# A nanobody interface with a Chryseobacterium KWG protein

The target is a protein annotated as KWG Leptospira, from an unclassified Chryseobacterium, and the sequence used here may be a single domain of it. Its site consists mostly of loops, in which aromatic and aliphatic side chains lie among lysines and an arginine.

Target sequence: MPSFGMVEKEKEIIPIKYDGIGRFFGEGLVPAKVNEKWGFIDKKGKEVLPFKYDFAYKFSSGLACVEIDKKRGFIDKTGKVVIPIIYDETGAIFDNDEMEVEKDGRKFYIDKTGKEIE

The binder is a nanobody (VHH) of 120 residues.

Starting sequence: QVQLVESGGGLVQAGGSLRLSCAASGSISNIIVAGWYRQAPGKQREVVATSLTATTTEYADSVKGRFTISRDNDKNTVDLQMNNLKPEDTADYYCRAIIEIPEDEVYDYWGQGTQVTVSS

Computed backbone of the complex, before any changes:
């Protein structure tokens, strides 16, 4: 059988469990990624919220921005959805208890309960 | 400035034991997760053992039952006890840790490595 010269590629270094980790703790939790899904761990490394989001921001003022299927919403520290995961775009942190969001091509402001602000 | 410094490597005969130690120095609030990796000559670096929490650990299949990872959170050290060593355990061994430093910042650090040689 003929033989070839083989191109040796250096294989990727295996991550230390997490494929990604947030830069900052927020309210005692930091986002962490396993198998392309984000969840949250505490300062002792314990899983607090499961790895099920396509993206997650740190907690601020009791809420964290999360993404599922390119839609964004907000959860509390128990994982309860407080602001439905229906927006095409959001910020991550509320400013003066307000946030500009985009849904179906329309931009508007919501409060920390998800109610539109006129 | 945070550094991870490994120690305890050296030459040992097959069947012997070594204890590697990784000391984290600098302004540290907390070690979140830590692990030991190794890289044999001409091979890719691989994970050997992970301390996911102070009490939850994971090991590569090739070292299960022979190696034990442990932490001392008071001394900020992460140790690897290596028993029943085999020539195929010969490698450079590296400590890695995800560490919280002051002001809630989180960083991923590597040590410089320590050499382990296991002779027949």

Numbering is sequential along each chain and follows no antibody scheme. Target residues are marked as such, and all others belong to the binder. All structures are computed, and every statement about binding is a prediction drawn from a modelled interface, with nothing measured.

In the starting model, CDR3 makes backbone hydrogen bonds with target Arg23 and Phe25, and salt bridges with target Lys43. CDR1 meets target Ile16, Tyr18 and Phe25, while CDR2 touches target Lys17 and Gly45. Each variant is made from and compared with the reference, the best design so far, which is initially the starting sequence.

## The CDR loops across the site

The first variant has asparagine in place of Thr50 in CDR2, with leucine in place of Ile98 and arginine in place of Glu105 in CDR3. Thr50 grazes target Ile16, Ile98 lies against target Ile16 and Ile21, and Glu105 rests on target Phe24. A large loss of binding is predicted, and the replacements are dropped. No reliable pose emerges, so new contacts cannot be described. Arginine may be unwelcome near this basic surface, although either of the other changes could be responsible.

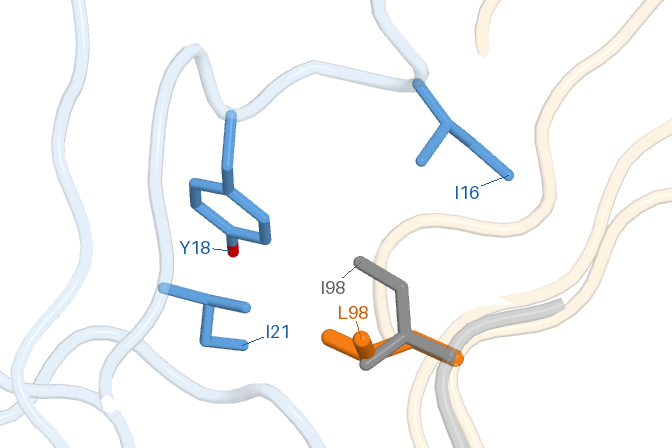
Leucine in place of Ile98 near target Ile16, Tyr18 and Ile21, with the old side chain gray, the new one orange and target residues blue. Only one of the repeated predictions is pictured each time, with dashes for its possible hydrogen bonds; the text counts only contacts that most of the models share.

Next comes phenylalanine in place of Leu52, a CDR2 residue that leans on target Lys17. This is predicted to impair binding, so leucine stays. The binder's placement becomes uncertain; possibly a rigid aromatic ring is too bulky for the space beside the lysine.

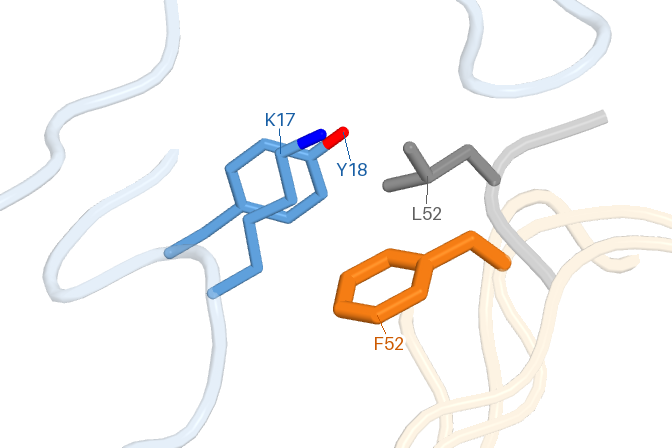
Phenylalanine in place of Leu52, beside target Lys17 and Tyr18.

A variant spanning all three loops has phenylalanine in place of Val33, asparagine in place of Thr53 and tyrosine in place of Asp104. Val33 in CDR1 contacts target Ile16 and Tyr18, and Thr53 in CDR2 touches target Gly45. Asp104 in CDR3 lies against target Phe25, shares a backbone hydrogen bond with it and forms a salt bridge with target Lys43. Predicted binding is essentially unchanged, and the reference stands.

In a shifted pose, Phe33 meets target Lys17 and Tyr18, and Arg96 gains a hydrogen bond to the backbone of target Tyr18. Asn53 only brushes target Lys44, and Tyr104 keeps just the backbone bond. Leu52 parts from target Lys17, as do Arg96 and Ile98 from target Ile16. Gains and losses may cancel.

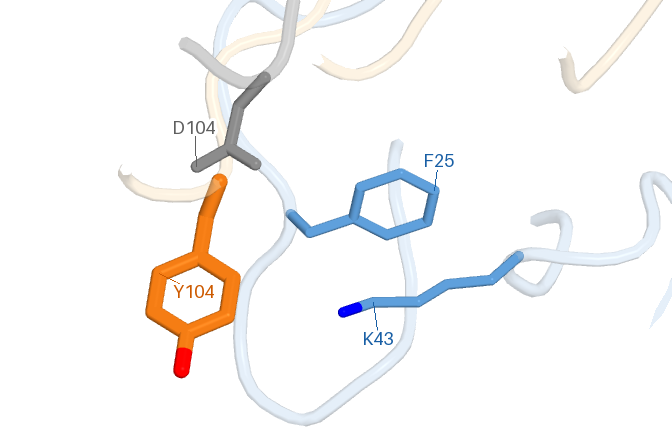
Tyrosine in place of Asp104, with target Phe25 and Lys43.

Glutamine in place of Glu100 alters a CDR3 residue that sits against target Phe25 and Lys43 and forms a salt bridge with the latter. The result is a predicted loss, and glutamate is retained. Gln100 still touches both residues but lacks the salt bridge. Because the two side chains are nearly the same size, the negative charge is the likely source of the difference.

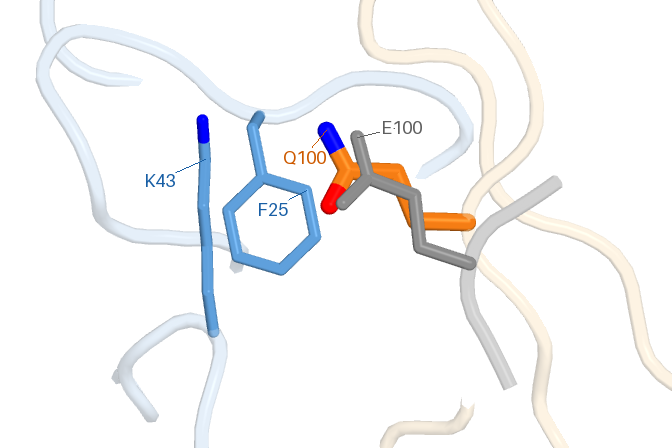
Glutamine in place of Glu100, with target Phe25 and Lys43.

## CDR1 and its neighbours

The next variant carries asparagine in place of Ile32 and phenylalanine in place of Ala34 in CDR1, plus leucine in place of Tyr107 in CDR3. Ile32 packs against target Phe25, Ala34 grazes target Ile16, and Tyr107 lies along target Arg23. The set is predicted to impair binding greatly and is discarded. Without a dependable pose, a polar amide beside the target's ring and crowding at position 34 both remain possible causes.

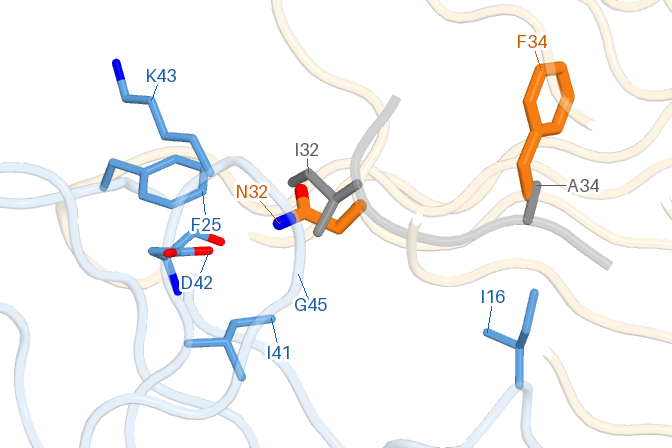
Asparagine in place of Ile32 and phenylalanine in place of Ala34, near target Ile16, Phe25 and Lys43.

Leucine in place of Ile32, with no other change, alters the same contact with target Phe25. The predicted loss is large, and isoleucine stays. The complex can no longer be modelled with confidence. These isomers have similar size and hydrophobicity, so the position probably depends on shape: isoleucine branches at the beta carbon, and leucine one carbon farther out.

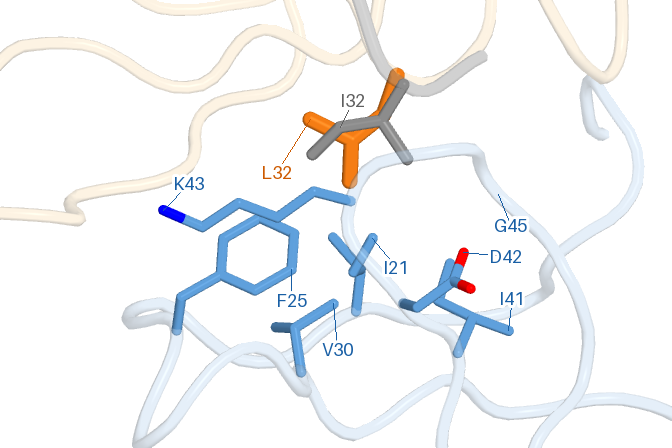
Leucine in place of Ile32, among target Ile21, Phe25, Val30 and Ile41.

Another variant combines tryptophan in place of Ile32, tyrosine in place of Glu105 and tryptophan in place of Tyr107. The original residues touch target Phe25, Phe24 and Arg23, respectively. Predicted binding falls sharply, leaving the reference as it is. No pose is trustworthy. An indole ring would plausibly disrupt a close fit at position 32, but its effect cannot be separated from the CDR3 changes.

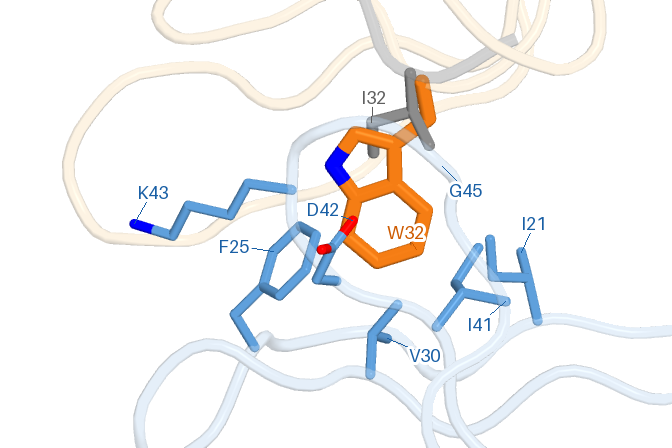
Tryptophan in place of Ile32, among target Ile21, Phe25, Val30 and Ile41.

Leucine in place of Ile32 is then paired with glutamate in place of Val33, changing the residues that meet target Phe25 and target Ile16 and Tyr18, respectively. The pair gives a large predicted loss and is set aside. The binding geometry is unresolved. Since Leu32 alone produces a large loss, little can be inferred about the glutamate.

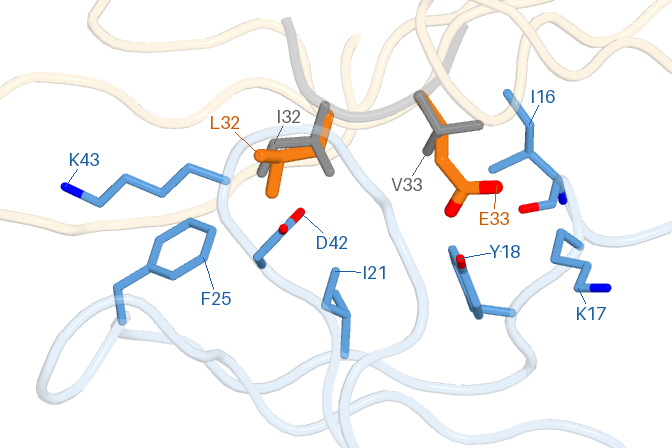
Leucine in place of Ile32 and glutamate in place of Val33, near target Ile16, Tyr18 and Phe25.

Isoleucine in place of Ala34 and leucine in place of Gly35 come together with aspartate in place of Glu58. The two CDR1 residues lightly touch target Ile16, and Glu58 in CDR2 just reaches target Lys17. This combination is predicted to impair binding severely and is not kept. It yields no convincing pose, and such faint original contacts do not explain the result. Larger side chains at positions 34 and 35 might disturb the nanobody's own packing.

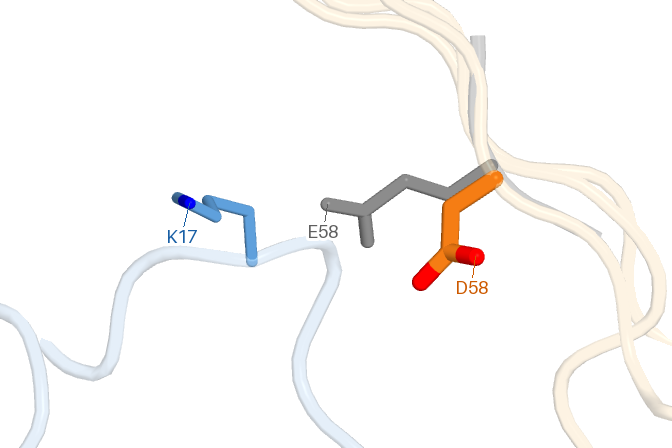
Aspartate in place of Glu58, with target Lys17.

The following variant has glutamate in place of Asn30 in CDR1, with methionine in place of both Arg96 and Asp104 in CDR3. Asn30 hydrogen-bonds to the backbone of target Lys43, Arg96 touches target Ile16, and Asp104 engages target Phe25 and Lys43. A large predicted loss follows, and the reference is unchanged. The binder cannot be placed reliably. Methionine cannot reproduce the salt bridge of Asp104, though that may be only part of the cause.

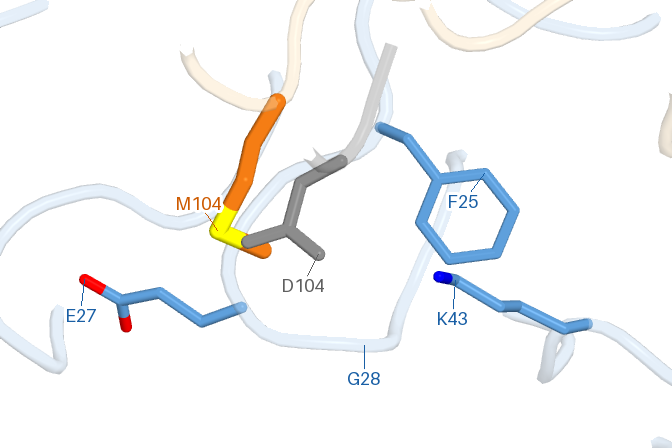
Methionine in place of Asp104, near target Phe25, Glu27, Gly28 and Lys43.

Phenylalanine in place of Val33 now appears alone, at the contact with target Ile16 and Tyr18. It is predicted to improve binding, and this variant becomes the reference. The pose shifts so that Phe33 lies against target Lys17 and Tyr18, and Arg96 hydrogen-bonds to the backbone of both. Arg96 and Ile98 leave target Ile16, Val106 stops packing against target Arg23, and framework Asp61 approaches the like charge of target Glu12.

The broader aromatic surface and new hydrogen bonds apparently outweigh these costs. The result also suggests that Asn53 and Tyr104, singly or together, offset the benefit of Phe33 in the earlier combination.

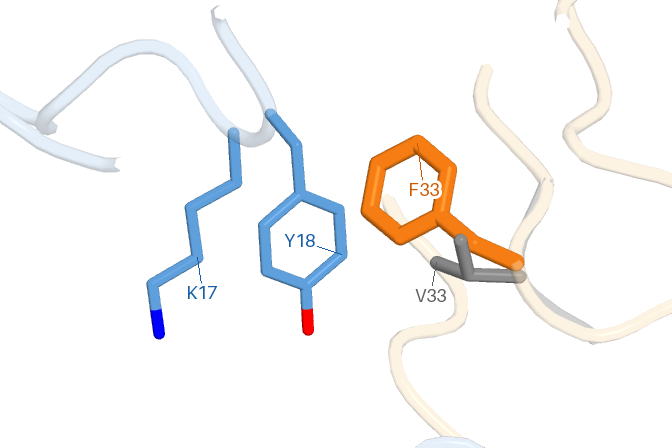
Phenylalanine in place of Val33, with target Lys17 and Tyr18.

## The rim and the region around target Phe25

Serine in place of Thr57 in CDR2 accompanies aspartate in place of Tyr107 in CDR3. Neither original residue has a persistent target contact in the current reference. The outcome is a predicted gain, and both replacements are carried forward. Asp107 forms a salt bridge with target Arg23, while Ser57 remains without a steady partner. The new charge pair is the likelier explanation, although neither replacement is examined alone.

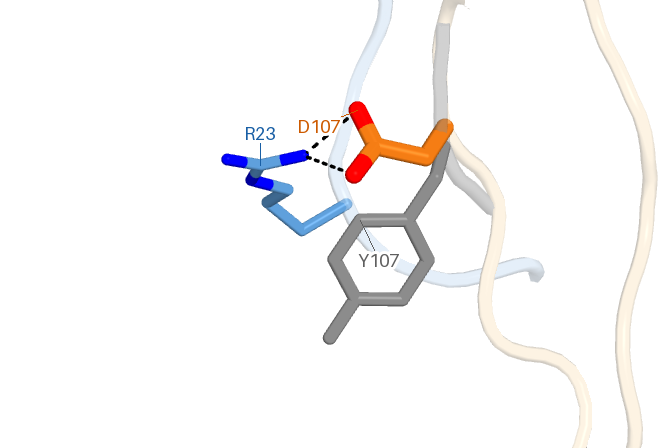
Aspartate in place of Tyr107, with target Arg23.

The next combination is leucine in place of Ile32, methionine in place of Ile98 and threonine in place of Asp107. Ile32 contacts target Phe25, Ile98 now lies against target Tyr18 and Ile21, and Asp107 pairs with target Arg23. Binding is predicted to be much weaker, so none is adopted. No clear pose is available. Leu32 could account for the loss, and removing the charge at position 107 may add to it.

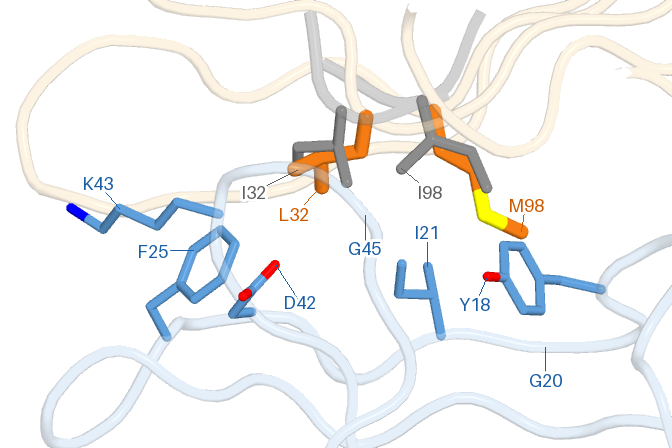
Leucine in place of Ile32 and methionine in place of Ile98, near target Tyr18, Ile21 and Phe25.

Within CDR1, tryptophan in place of Asn30 is joined by glutamate in place of Ile32. The original residues supply a hydrogen bond to the backbone of target Lys43 and packing against target Phe25. The variant is rejected with a large predicted loss. Its orientation on the target is uncertain, but a carboxylate seems a poor substitute for a closely fitted hydrocarbon, and the tryptophan may also contribute.

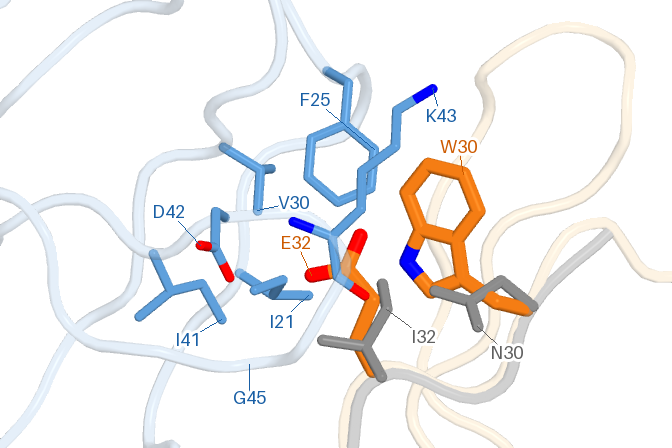
Glutamate in place of Ile32 and tryptophan in place of Asn30, near target Phe25, Ile41 and Lys43.

A further variant has valine in place of Ser29 in CDR1, with asparagine in place of Leu52 and glutamate in place of Ala54 in CDR2. Of the original residues, only Leu52 makes a steady contact, with target Lys17. Together they are predicted to improve binding, and all three enter the reference. Asn52 brushes target Lys17, Lys44 and Gly45, while Val29 and Glu54 have no lasting contacts. The contacts do not explain the gain, though added negative charge might suit the lysine-rich surface at a distance.

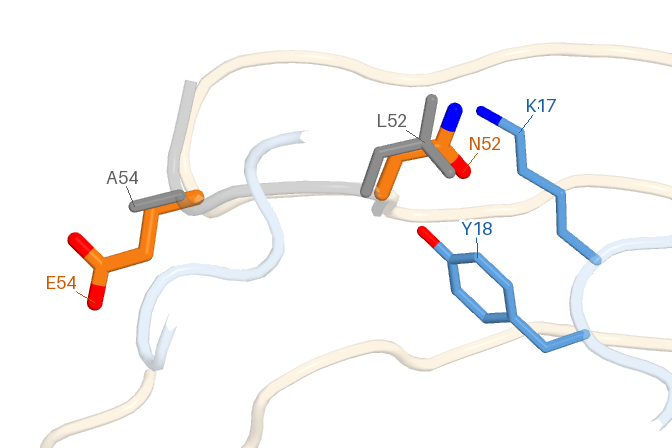
Asparagine in place of Leu52 and glutamate in place of Ala54, with target Lys17 and Tyr18.

Aspartate in place of Glu103 shortens a CDR3 side chain that grazes target Phe24. No appreciable change in binding is predicted, and glutamate stays. Asp103 makes the same faint contact, suggesting that the length of the acid matters little here.

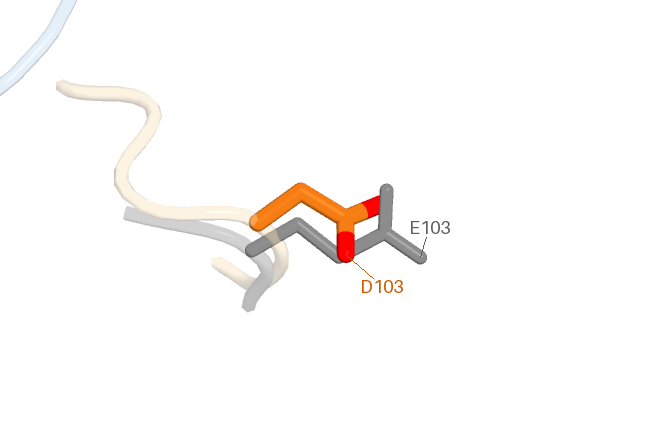
Aspartate in place of Glu103, with no target residue near enough to be drawn.

Tyrosine in place of Ile32 is combined with aspartate in place of Glu100 and leucine in place of Asp104. All three original residues touch target Phe25, and both acids form salt bridges with target Lys43. The predicted loss is large, and the reference holds. No credible pose results. The variant probably disturbs packing and charge pairing together, with the share of each replacement unknown.

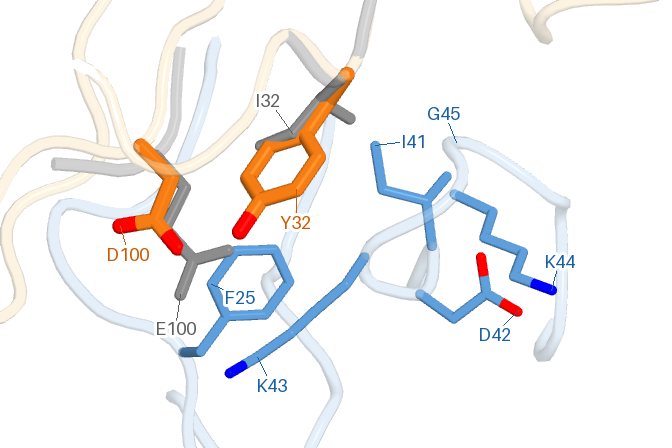
Tyrosine in place of Ile32 and aspartate in place of Glu100, near target Phe25, Ile41 and Lys43.

## The interface as a whole

The best design carries Val29, Phe33, Asn52, Glu54, Ser57 and Asp107. It is predicted to bind far better than the starting nanobody, and its interface is modelled with confidence.

Final sequence: QVQLVESGGGLVQAGGSLRLSCAASGSIVNIIFAGWYRQAPGKQREVVATSNTETTSEYADSVKGRFTISRDNDKNTVDLQMNNLKPEDTADYYCRAIIEIPEDEVDDYWGQGTQVTVSS

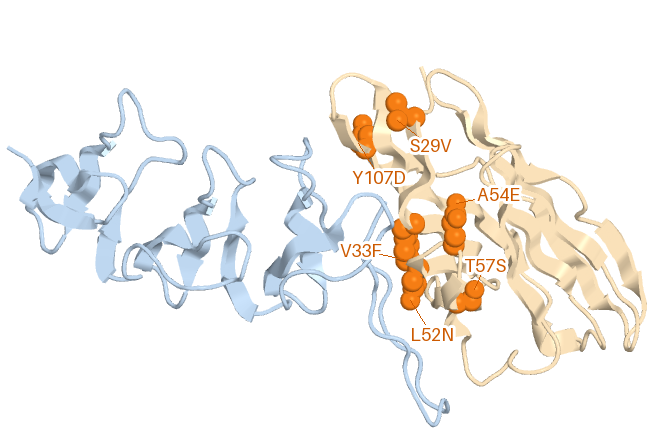
The final complex, with the target pale blue, the binder pale orange and side chains that differ from the start as orange spheres.

The predictions favor a binder that surrounds target Phe25 with Ile32, Glu100, Asp104 and Val106, the last two also pairing with the target's backbone. Isoleucine appears especially important at position 32: every variant that replaces it gives a large predicted loss, although only leucine is examined alone. At target Lys17 and Tyr18, phenylalanine is preferred to valine at position 33, accompanied by hydrogen bonds from Arg96 and Tyr37 to the target's backbone. Ile98 adds hydrophobic contact with target Tyr18 and Ile21, and Asn30 bonds to the backbone of target Lys43. In the framework, Val47 touches target Ile14 and Lys64 pairs with target Glu12, but their contributions are untested.

The predictions also favor acidic CDR3 side chains opposite the target's basic ones, with Glu100 and Asp104 at target Lys43 and Asp107 at target Arg23. The evidence is most direct for Glu100. They argue against neutralizing that residue, reshaping Ile32 or placing phenylalanine at position 52. Less certainly, because the evidence comes from combined replacements, they disfavor bulky side chains at positions 34 and 35, a positive charge at position 105 and removal of the acid at position 104.